Side-chain changes in a nanobody designed against RelE

The target is the bacterial addiction module toxin RelE: MYEIEFSVKAAKTYLNLPKKFREKIDKKLNLLAENPYTKYNNAKPLKGVSSCYRLRIGDWRIIYEVINSKLKIYVIKIGLRKEVYK

The starting nanobody, numbered sequentially along the chain, is: QLQLVESGGGLVQAGGSMRLSCAASGFISGFIMGWHRQAPGKQRELVAKIRNSSPYYDDSVKGRFTISRDNTKNTVYLQMNSLKVEDTAVYYCAAKFQYIGDAPTYWGQGTQVTVSS

Co-folded model of the target and the binder:
């Protein structure tokens, strides 16, 4: 099972989210940690960035990197789709 | 900061049951919640913890204690069955943000559990 770790910025964003969204994020990340490479309808590779992906939850996006050598998923950024790619 | 307040401790006869509660001042989503205990003259030890919905138990309490969480009430519980005199200790609620590896642990004030023979 992969270990989930957040960047400082992602952690700050997460802790300021409504309870409902935090719970949705927890569920999705737990599934990702069990199997990061299962076909996941809402997760896609980021264009031009190796081993980085985006996970979709409604209008929100989670940008993360899969670090296989450490069995880690590093969450880089959490944000609304219009803000997260800037 | 996340504040934790334990309740439900007291005196109970060996073989009896007791339920501890831990109320948090904020949302506990994203936190590993846990119970530790400290007997007189001993070091504080992990009893149980729960990451999301996955519990872990120290071998000394496995099969007798059950940890659970209710994120809607920001509350964590420890159901203690088949209590033994050696379970006598101060029980502490703990919380650690699960997504930062060296995150600080938040502790409650503790609640006394005394198991009499």
């Amino acid at each position: 099972m992969y270990e989930i770790e957040f960047s400082v910025k992602a952690a700050k964003t997460y802790l300021n989210l409504p309870k409902k969204f935090r719970e949705k994020i927890d569920k999705k990340l737990n599934l990702l940690a069990e199997n990061p490479y299962t076909k996941y309808n809402n997760a896609k590779p980021l264009k031009g960035v190796s081993s980085c992906y985006r996970l979709r939850i409604g209008d929100w996006r989670i940008i993360y990197e899969v670090i296989n050598s450490k069995l880690k998923i590093y969450v880089i950024k959490i944000g609304l789709r219009k803000e997260v790619y800037k | 900061q996340l504040q934790l307040v334990e309740s439900g401790g007291g005196l109970v006869q060996a073989g009896g049951s007791m339920r501890l509660s831990c109320a948090a001042s904020g949302f506990i989503s994203g936190f590993i919640m846990g119970w530790h205990r400290q007997a007189p003259g001993k070091q504080r030890e992990l009893v149980a913890k729960i990451r999301n919905s996955s519990p872990y138990y120290d071998d000394s309490v496995k099969g007798r204690f059950t940890i659970s969480r209710d994120n809607t009430k920001n509350t964590v519980y420890l159901q203690m069955n088949s209590l033994k005199v050696e379970d006598t200790a101060v029980y502490y609620c703990a919380a650690k943000f699960q997504y930062i590896g060296d995150a600080p642990t938040y502790w409650g004030q503790g609640t006394q559990v005394t198991v009499s023979s």

All structures and binding changes here are a computer model's predictions, and none is an experimental observation.

What happens when F27->Y and G30->L are made together in the binder's CDR1 loop?

Prediction: The pair is expected to weaken binding. In the starting design, binder F27 rests against target K19 and R22, and the G30 backbone hydrogen-bonds to target Y14 and D26. Leucine may crowd that close approach, but the candidate has no reliable modelled placement to show this. The starting sequence remains the working design.

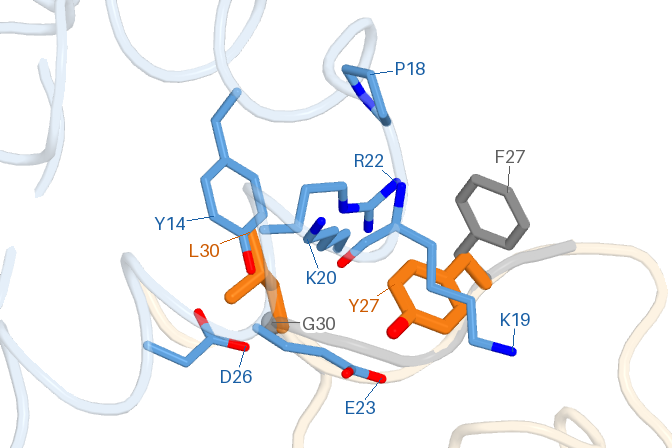
F27->Y and G30->L are overlaid on the earlier pose near target Y14, K19, R22 and D26, with old side chains gray, new ones orange and target residues blue. Dashes in these pictures mark polar contacts in a single prediction; some don't hold up in repeat predictions, and the text doesn't count them.

How does the binder fare with S29->V and G30->F?

Prediction: It comes out behind in the prediction. The backbone of binder S29 hydrogen-bonds to target R22 beforehand, while the new contacts are uncertain. Like the previous candidate, this one puts bulk in place of G30, suggesting that the loop needs glycine's small size or backbone freedom.

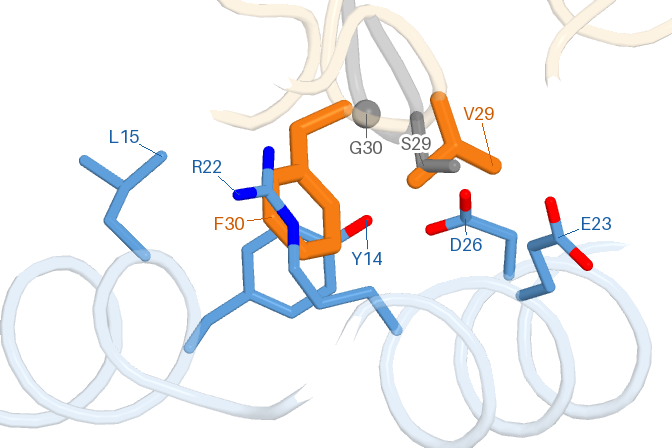
S29->V and G30->F are overlaid on the earlier pose beside target Y14, R22, E23 and D26.

What follows from S29->I in CDR1 with G101->P in CDR3?

Prediction: Predicted affinity is much higher. Binder I29 keeps the backbone bond to target R22 and adds packing against K19, R22 and E23, charged residues whose hydrocarbon stems can suit a nonpolar partner. Binder P101 lies against target E5, which glycine only grazed, and may stiffen CDR3. Binder F97 gains contact with target F6, while G30 loses its bond to target D26. Either change could account for the gain, and both enter the working design.

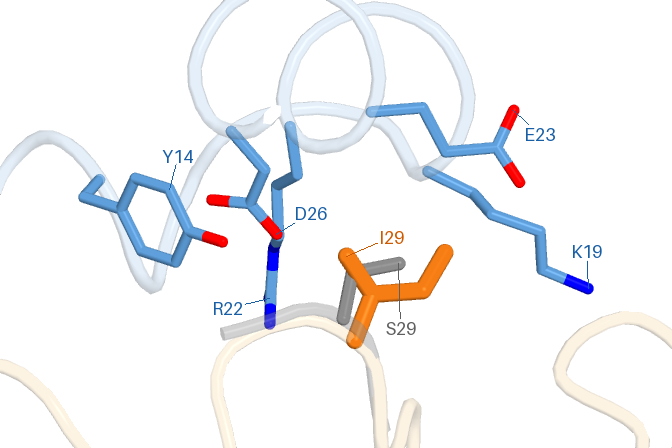
S29->I is shown with target K19, R22 and E23.

How do F27->E and F31->Y compare with this working design?

Prediction: The candidate is superior by the score. Binder position 27 trades packing on target P18, K19 and R22 for a salt bridge to R22, and Y31 gives up phenylalanine's contact with target L15. Binder R51 now reaches target M1 and the Y2 backbone, and G30 recovers its bond to target D26. Lost are the backbone bonds from binder I29 and T72 to target R22 and K19, and F97's contact with target F6. With so much rearranged, no single cause stands out. Both changes are carried forward.

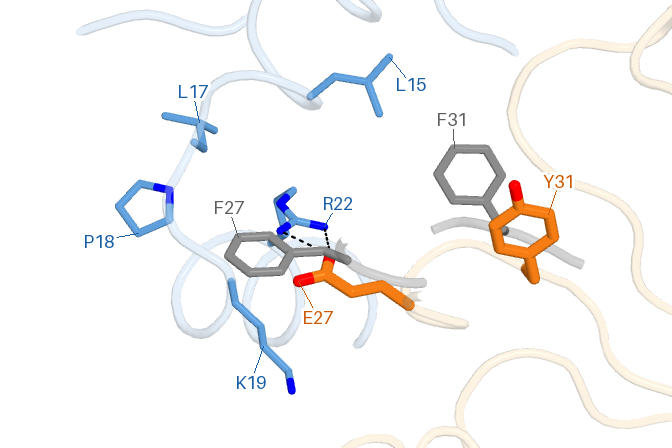
F27->E and F31->Y appear beside target L15, P18, K19 and R22.

What is the effect of N52->Y with Y99->L?

Prediction: These changes are predicted to weaken binding greatly. In the working design, binder N52 touches target N30. Binder Y99 nestles among target I4, F6, Y14, D26 and L29, hydrogen-bonding to D26 and, backbone to backbone, to F6. Leucine lacks both ring and hydroxyl, a plausible cost, though the candidate cannot be placed reliably and Y52 may contribute.

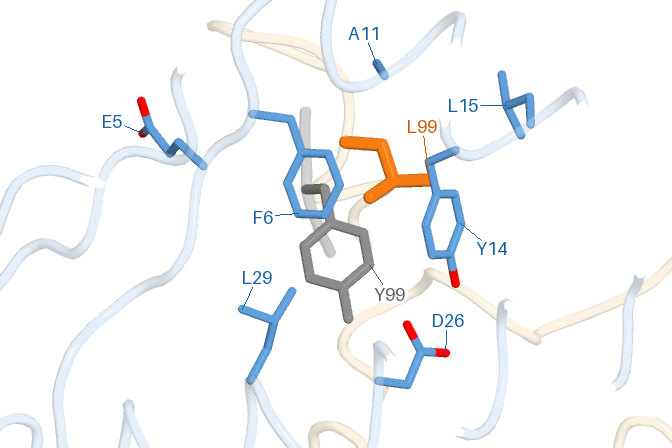
Y99->L is shown among target F6, Y14, D26 and L29.

Where do R51->S and F97->Y leave the binder?

Prediction: It falls far behind in the prediction. Serine is probably too short to reproduce binder R51's contacts with target M1, Y2 and N30. Binder F97 lies against target Y14 and L15, where an added hydroxyl might be buried without a partner. Both explanations are inferences, as the new complex is uncertain.

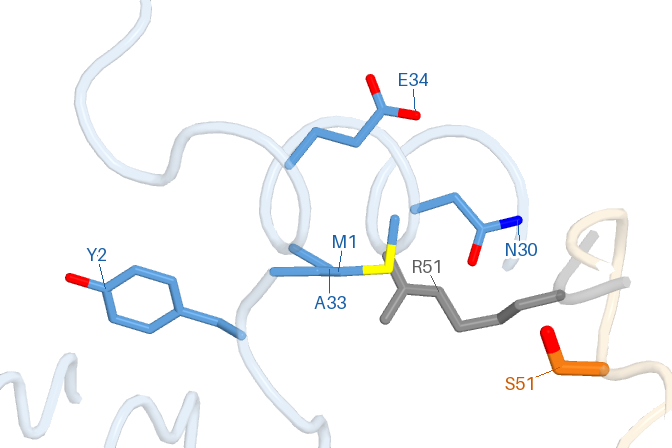
R51->S is shown near target M1, Y2 and N30.

What if CDR3 takes F97->L and Y99->D?

Prediction: Predicted affinity is far lower, and no dependable pose emerges. The binder loses the ring facing target Y14 and L15 as well as the ring among target I4, F6 and L29. Aspartate probably fits the latter site poorly, because burying a charge among nonpolar groups is costly.

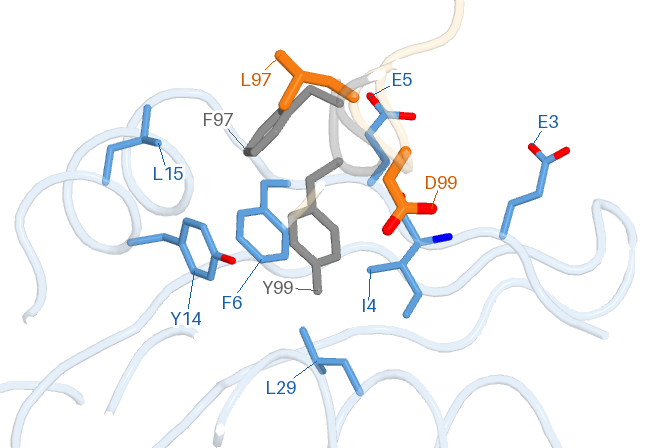
F97->L and Y99->D are overlaid on the earlier pose near target I4, F6, Y14, L15 and L29.

How does the combination of I29->S and P101->V perform?

Prediction: It is far inferior by the score. Binder S29 touches target R22 and hydrogen-bonds to R22 and E23, but lacks isoleucine's broader packing. V101 meets target E5 as proline did. Binder E27 loses its salt bridge while gaining contact with target K19, and R51 leaves target M1 and Y2. The new polar contacts apparently do not repay these losses.

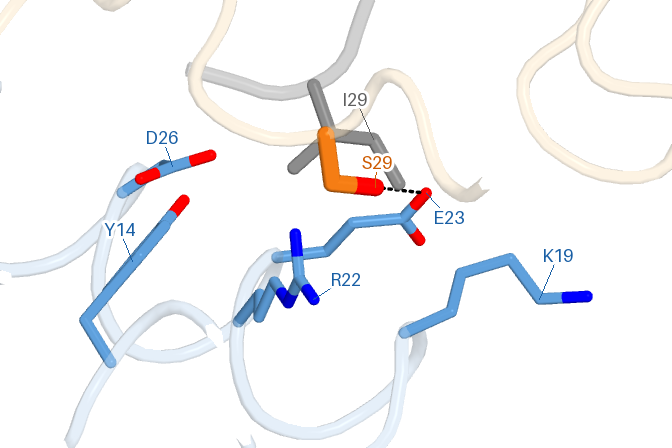
I29->S is drawn beside target K19, R22 and E23.

What do G30->Y and P101->T do together?

Prediction: They are expected to weaken binding sharply. Beforehand, the binder's G30 backbone bonds to target D26 and P101 rests on target E5; afterwards, the placement is unresolved. A large residue at position 30 again accompanies a decline, consistent with crowding, although losing proline's rigidity could also matter.

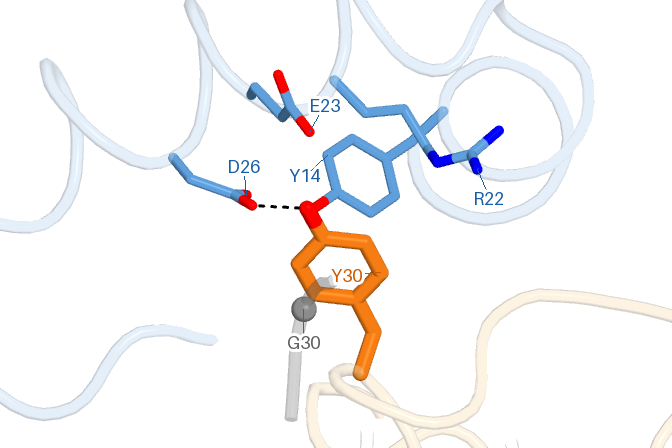
G30->Y is shown with target Y14, R22, E23 and D26.

What comes of pairing E27->F with Q98->K?

Prediction: The candidate ends far behind in the prediction. Binder F27 exchanges the salt bridge for packing on target P18, K19 and R22. Binder K98 forms a salt bridge to target D26, whereas glutamine only brushed target I4. Meanwhile binder G30 loses its bond to D26, and R51 leaves target M1 and Y2. Lysine may disturb the arrangement around D26, but the contacts do not clearly explain so large a drop.

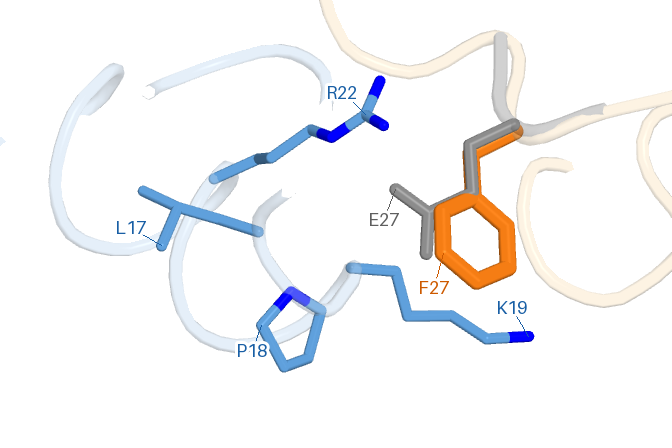
E27->F is shown near target P18, K19 and R22, with the old binder overlaid on the new pose.

How does the design respond to P55->A and F97->N?

Prediction: Its predicted affinity is much lower, with no trustworthy pose. Binder P55 has no lasting target contact, while F97 covers target Y14 and L15. Small, polar asparagine would probably cover that patch poorly, though alanine could also alter the shape of CDR2.

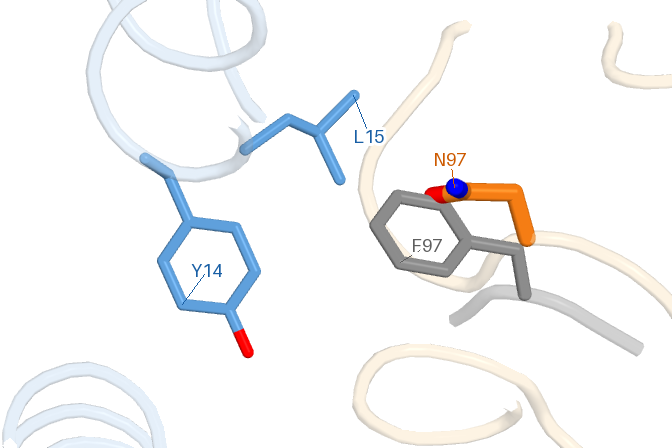
F97->N is drawn next to target Y14 and L15.

What results from I29->S alongside N52->S?

Prediction: By the score, this candidate is markedly inferior. Binder S29 again hydrogen-bonds to target R22 and E23 while losing the packing on K19 and E23, and S52 lacks asparagine's contact with target N30. The binder's E27 salt bridge and R51's contacts with target M1 and Y2 also disappear. Similar losses in both S29 candidates suggest that isoleucine matters, though neither tests it alone.

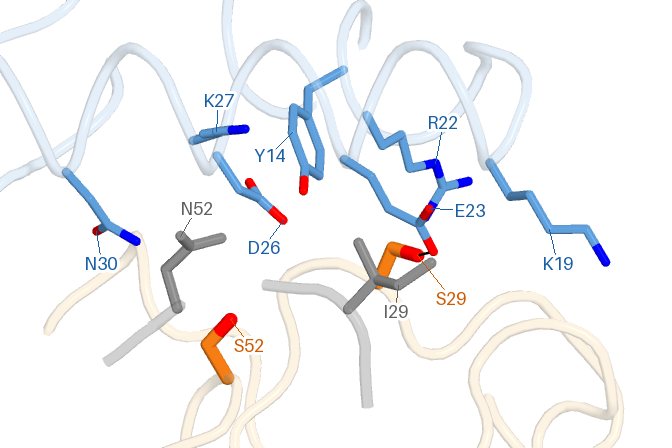
I29->S and N52->S appear with target K19, R22, E23 and N30.

How do F97->G and Y99->F affect the interface?

Prediction: A large weakening of binding is predicted, and the new contacts cannot be assigned. Glycine removes the binder side chain that meets target Y14 and L15. Phenylalanine keeps a ring at position 99 but has no hydroxyl to offer target D26. Since both changes come together, the hydroxyl's own value remains unknown.

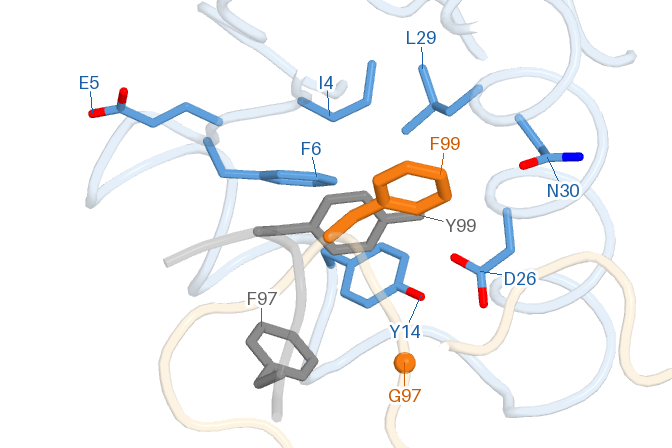
F97->G and Y99->F are shown near target F6, Y14, D26 and L29.

What if CDR1 carries E27->R and I29->L?

Prediction: The candidate trails far behind in the prediction and has no settled pose. Arginine replaces the binder's salt-bridge partner for target R22 with a like charge, which may be repelled. Leucine is nonpolar but branches differently from isoleucine, and may fit target K19, R22 and E23 less well.

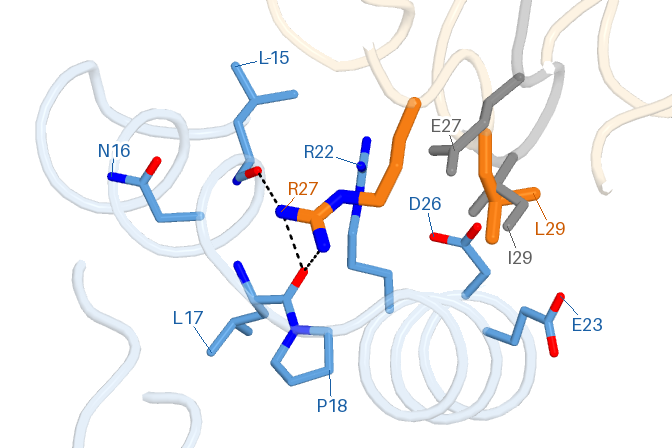
E27->R and I29->L are drawn near target P18, R22 and E23.

What is the outcome of E27->I with A103->G?

Prediction: The pair is predicted to strengthen binding. Binder I27 packs against target K19 and R22 in place of the salt bridge. Backbone bonds return from binder I29 to target R22 and from T72 to target K19, and binder Y31 meets target L15. The binder loses G30's bond to target D26 and R51's contacts with target M1 and Y2. Compact nonpolar packing may suit this helix, but G103 could act through loop shape, although neither it nor alanine steadily touches the target. Both changes join the working design.

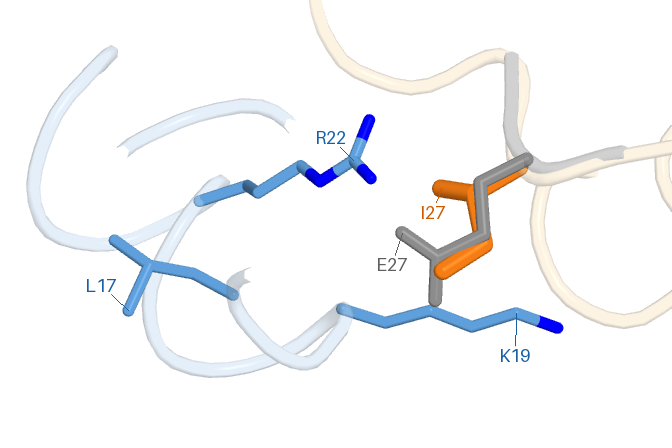
E27->I is shown by target L17, K19 and R22, with the old binder overlaid on the new pose.

How do Y99->M and I100->L fare against the updated design?

Prediction: Predicted affinity is far lower. Flexible methionine cannot supply binder Y99's flat ring or its hydroxyl bond to target D26. Binder I100 rests on target F6 and A11, a fit that leucine might disturb. Without a reliable model of the new complex, these remain possibilities.

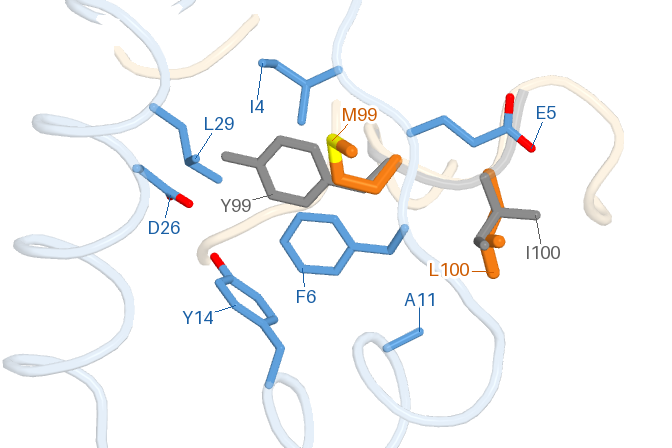
Y99->M and I100->L are overlaid on the earlier pose among target F6, A11, Y14 and D26.

What difference do Y31->F and N52->T make?

Prediction: The candidate is inferior by the score. Either ring at binder position 31 contacts target L15, and T52 loses only asparagine's faint touch on target D26. These small differences do not explain the decline.

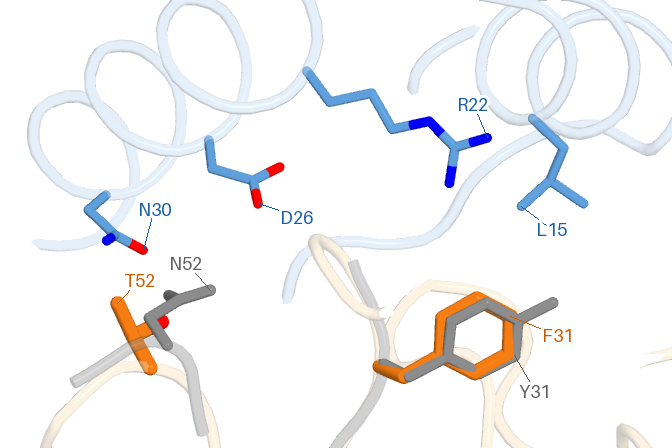
Y31->F and N52->T appear near target L15, D26 and N30.

Where does a candidate with F97->M and Q98->Y stand?

Prediction: It comes out far behind in the prediction, with its placement in doubt. Binder F97 now spans target F6, A11, Y14 and L15, a surface that methionine may cover less fully. Binder Q98 only skims target I4 and D26, and there may be little room for tyrosine.

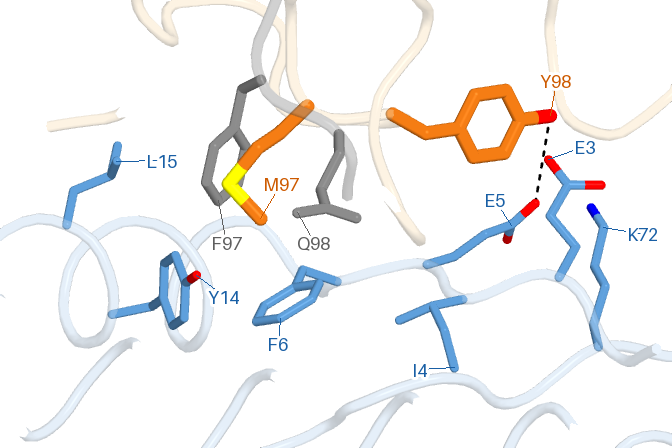
F97->M and Q98->Y are shown with target I4, F6, Y14 and L15.

What happens with F97->L and Y99->M?

Prediction: Binding is expected to weaken substantially. The original binder rings together cover target I4, F6, A11, Y14, L15 and L29, while their replacements yield no credible pose. Both new residues are hydrophobic, so this surface seems to need aromatic shape, and perhaps the bond to target D26, as well.

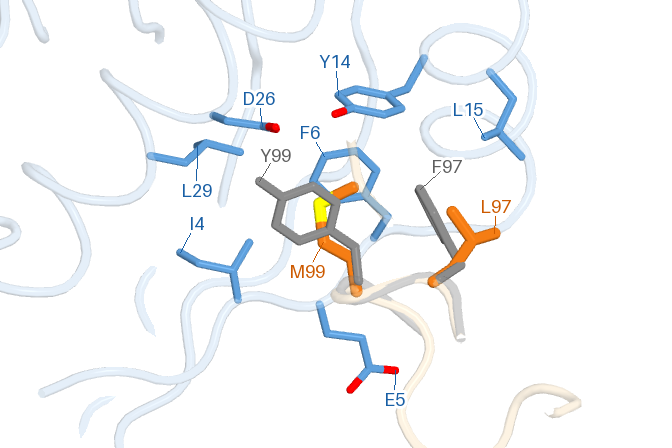
F97->L and Y99->M are overlaid on the earlier pose near target F6, Y14, L15 and D26.

The best design overall carries F27->I, S29->I, F31->Y, G101->P and A103->G. It is far superior to the start by the score, and its interface is modelled with confidence. Its sequence is: QLQLVESGGGLVQAGGSMRLSCAASGIIIGYIMGWHRQAPGKQRELVAKIRNSSPYYDDSVKGRFTISRDNTKNTVYLQMNSLKVEDTAVYYCAAKFQYIPDGPTYWGQGTQVTVSS

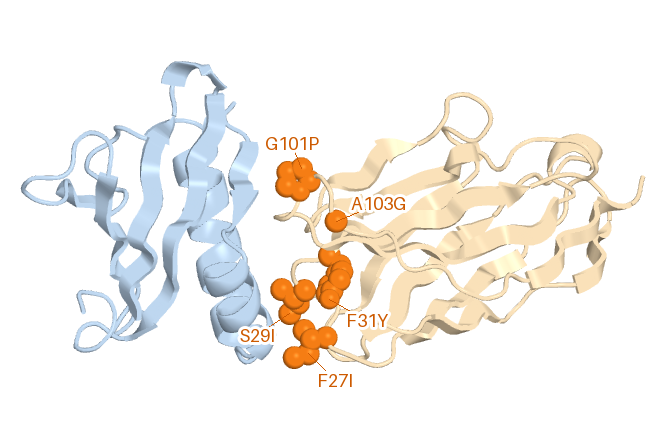
The whole final complex shows the target in pale blue and the binder in pale orange, with side chains that differ from the start as orange spheres.

Against this target, the predictions favor an aromatic core in the binder's CDR3. F97 covers target F6, A11, Y14 and L15, while Y99 sits among target I4, F6, Y14 and L29 and hydrogen-bonds to D26 and the F6 backbone. Beside them, nonpolar binder I100 meets target F6 and A11, and P101 meets target E5.

In CDR1, the predictions favor isoleucines at positions 27 and 29 against the stems of target K19 and R22, with I29 also reaching target E23. Glycine is preferred at binder position 30, and tyrosine at 31 lies against target L15. The backbone of binder N71 and T72 adds framework hydrogen bonds to target K19.

Because changes always come in pairs, these preferences are inferred. The predictions argue against replacing F97 or Y99, adding bulk at binder position 30, or shrinking I29 to serine, and more tentatively against positive charge at binder positions 27 and 98. They favor preserving close aromatic and nonpolar packing, since an added hydrogen bond or salt bridge does not by itself ensure higher predicted affinity.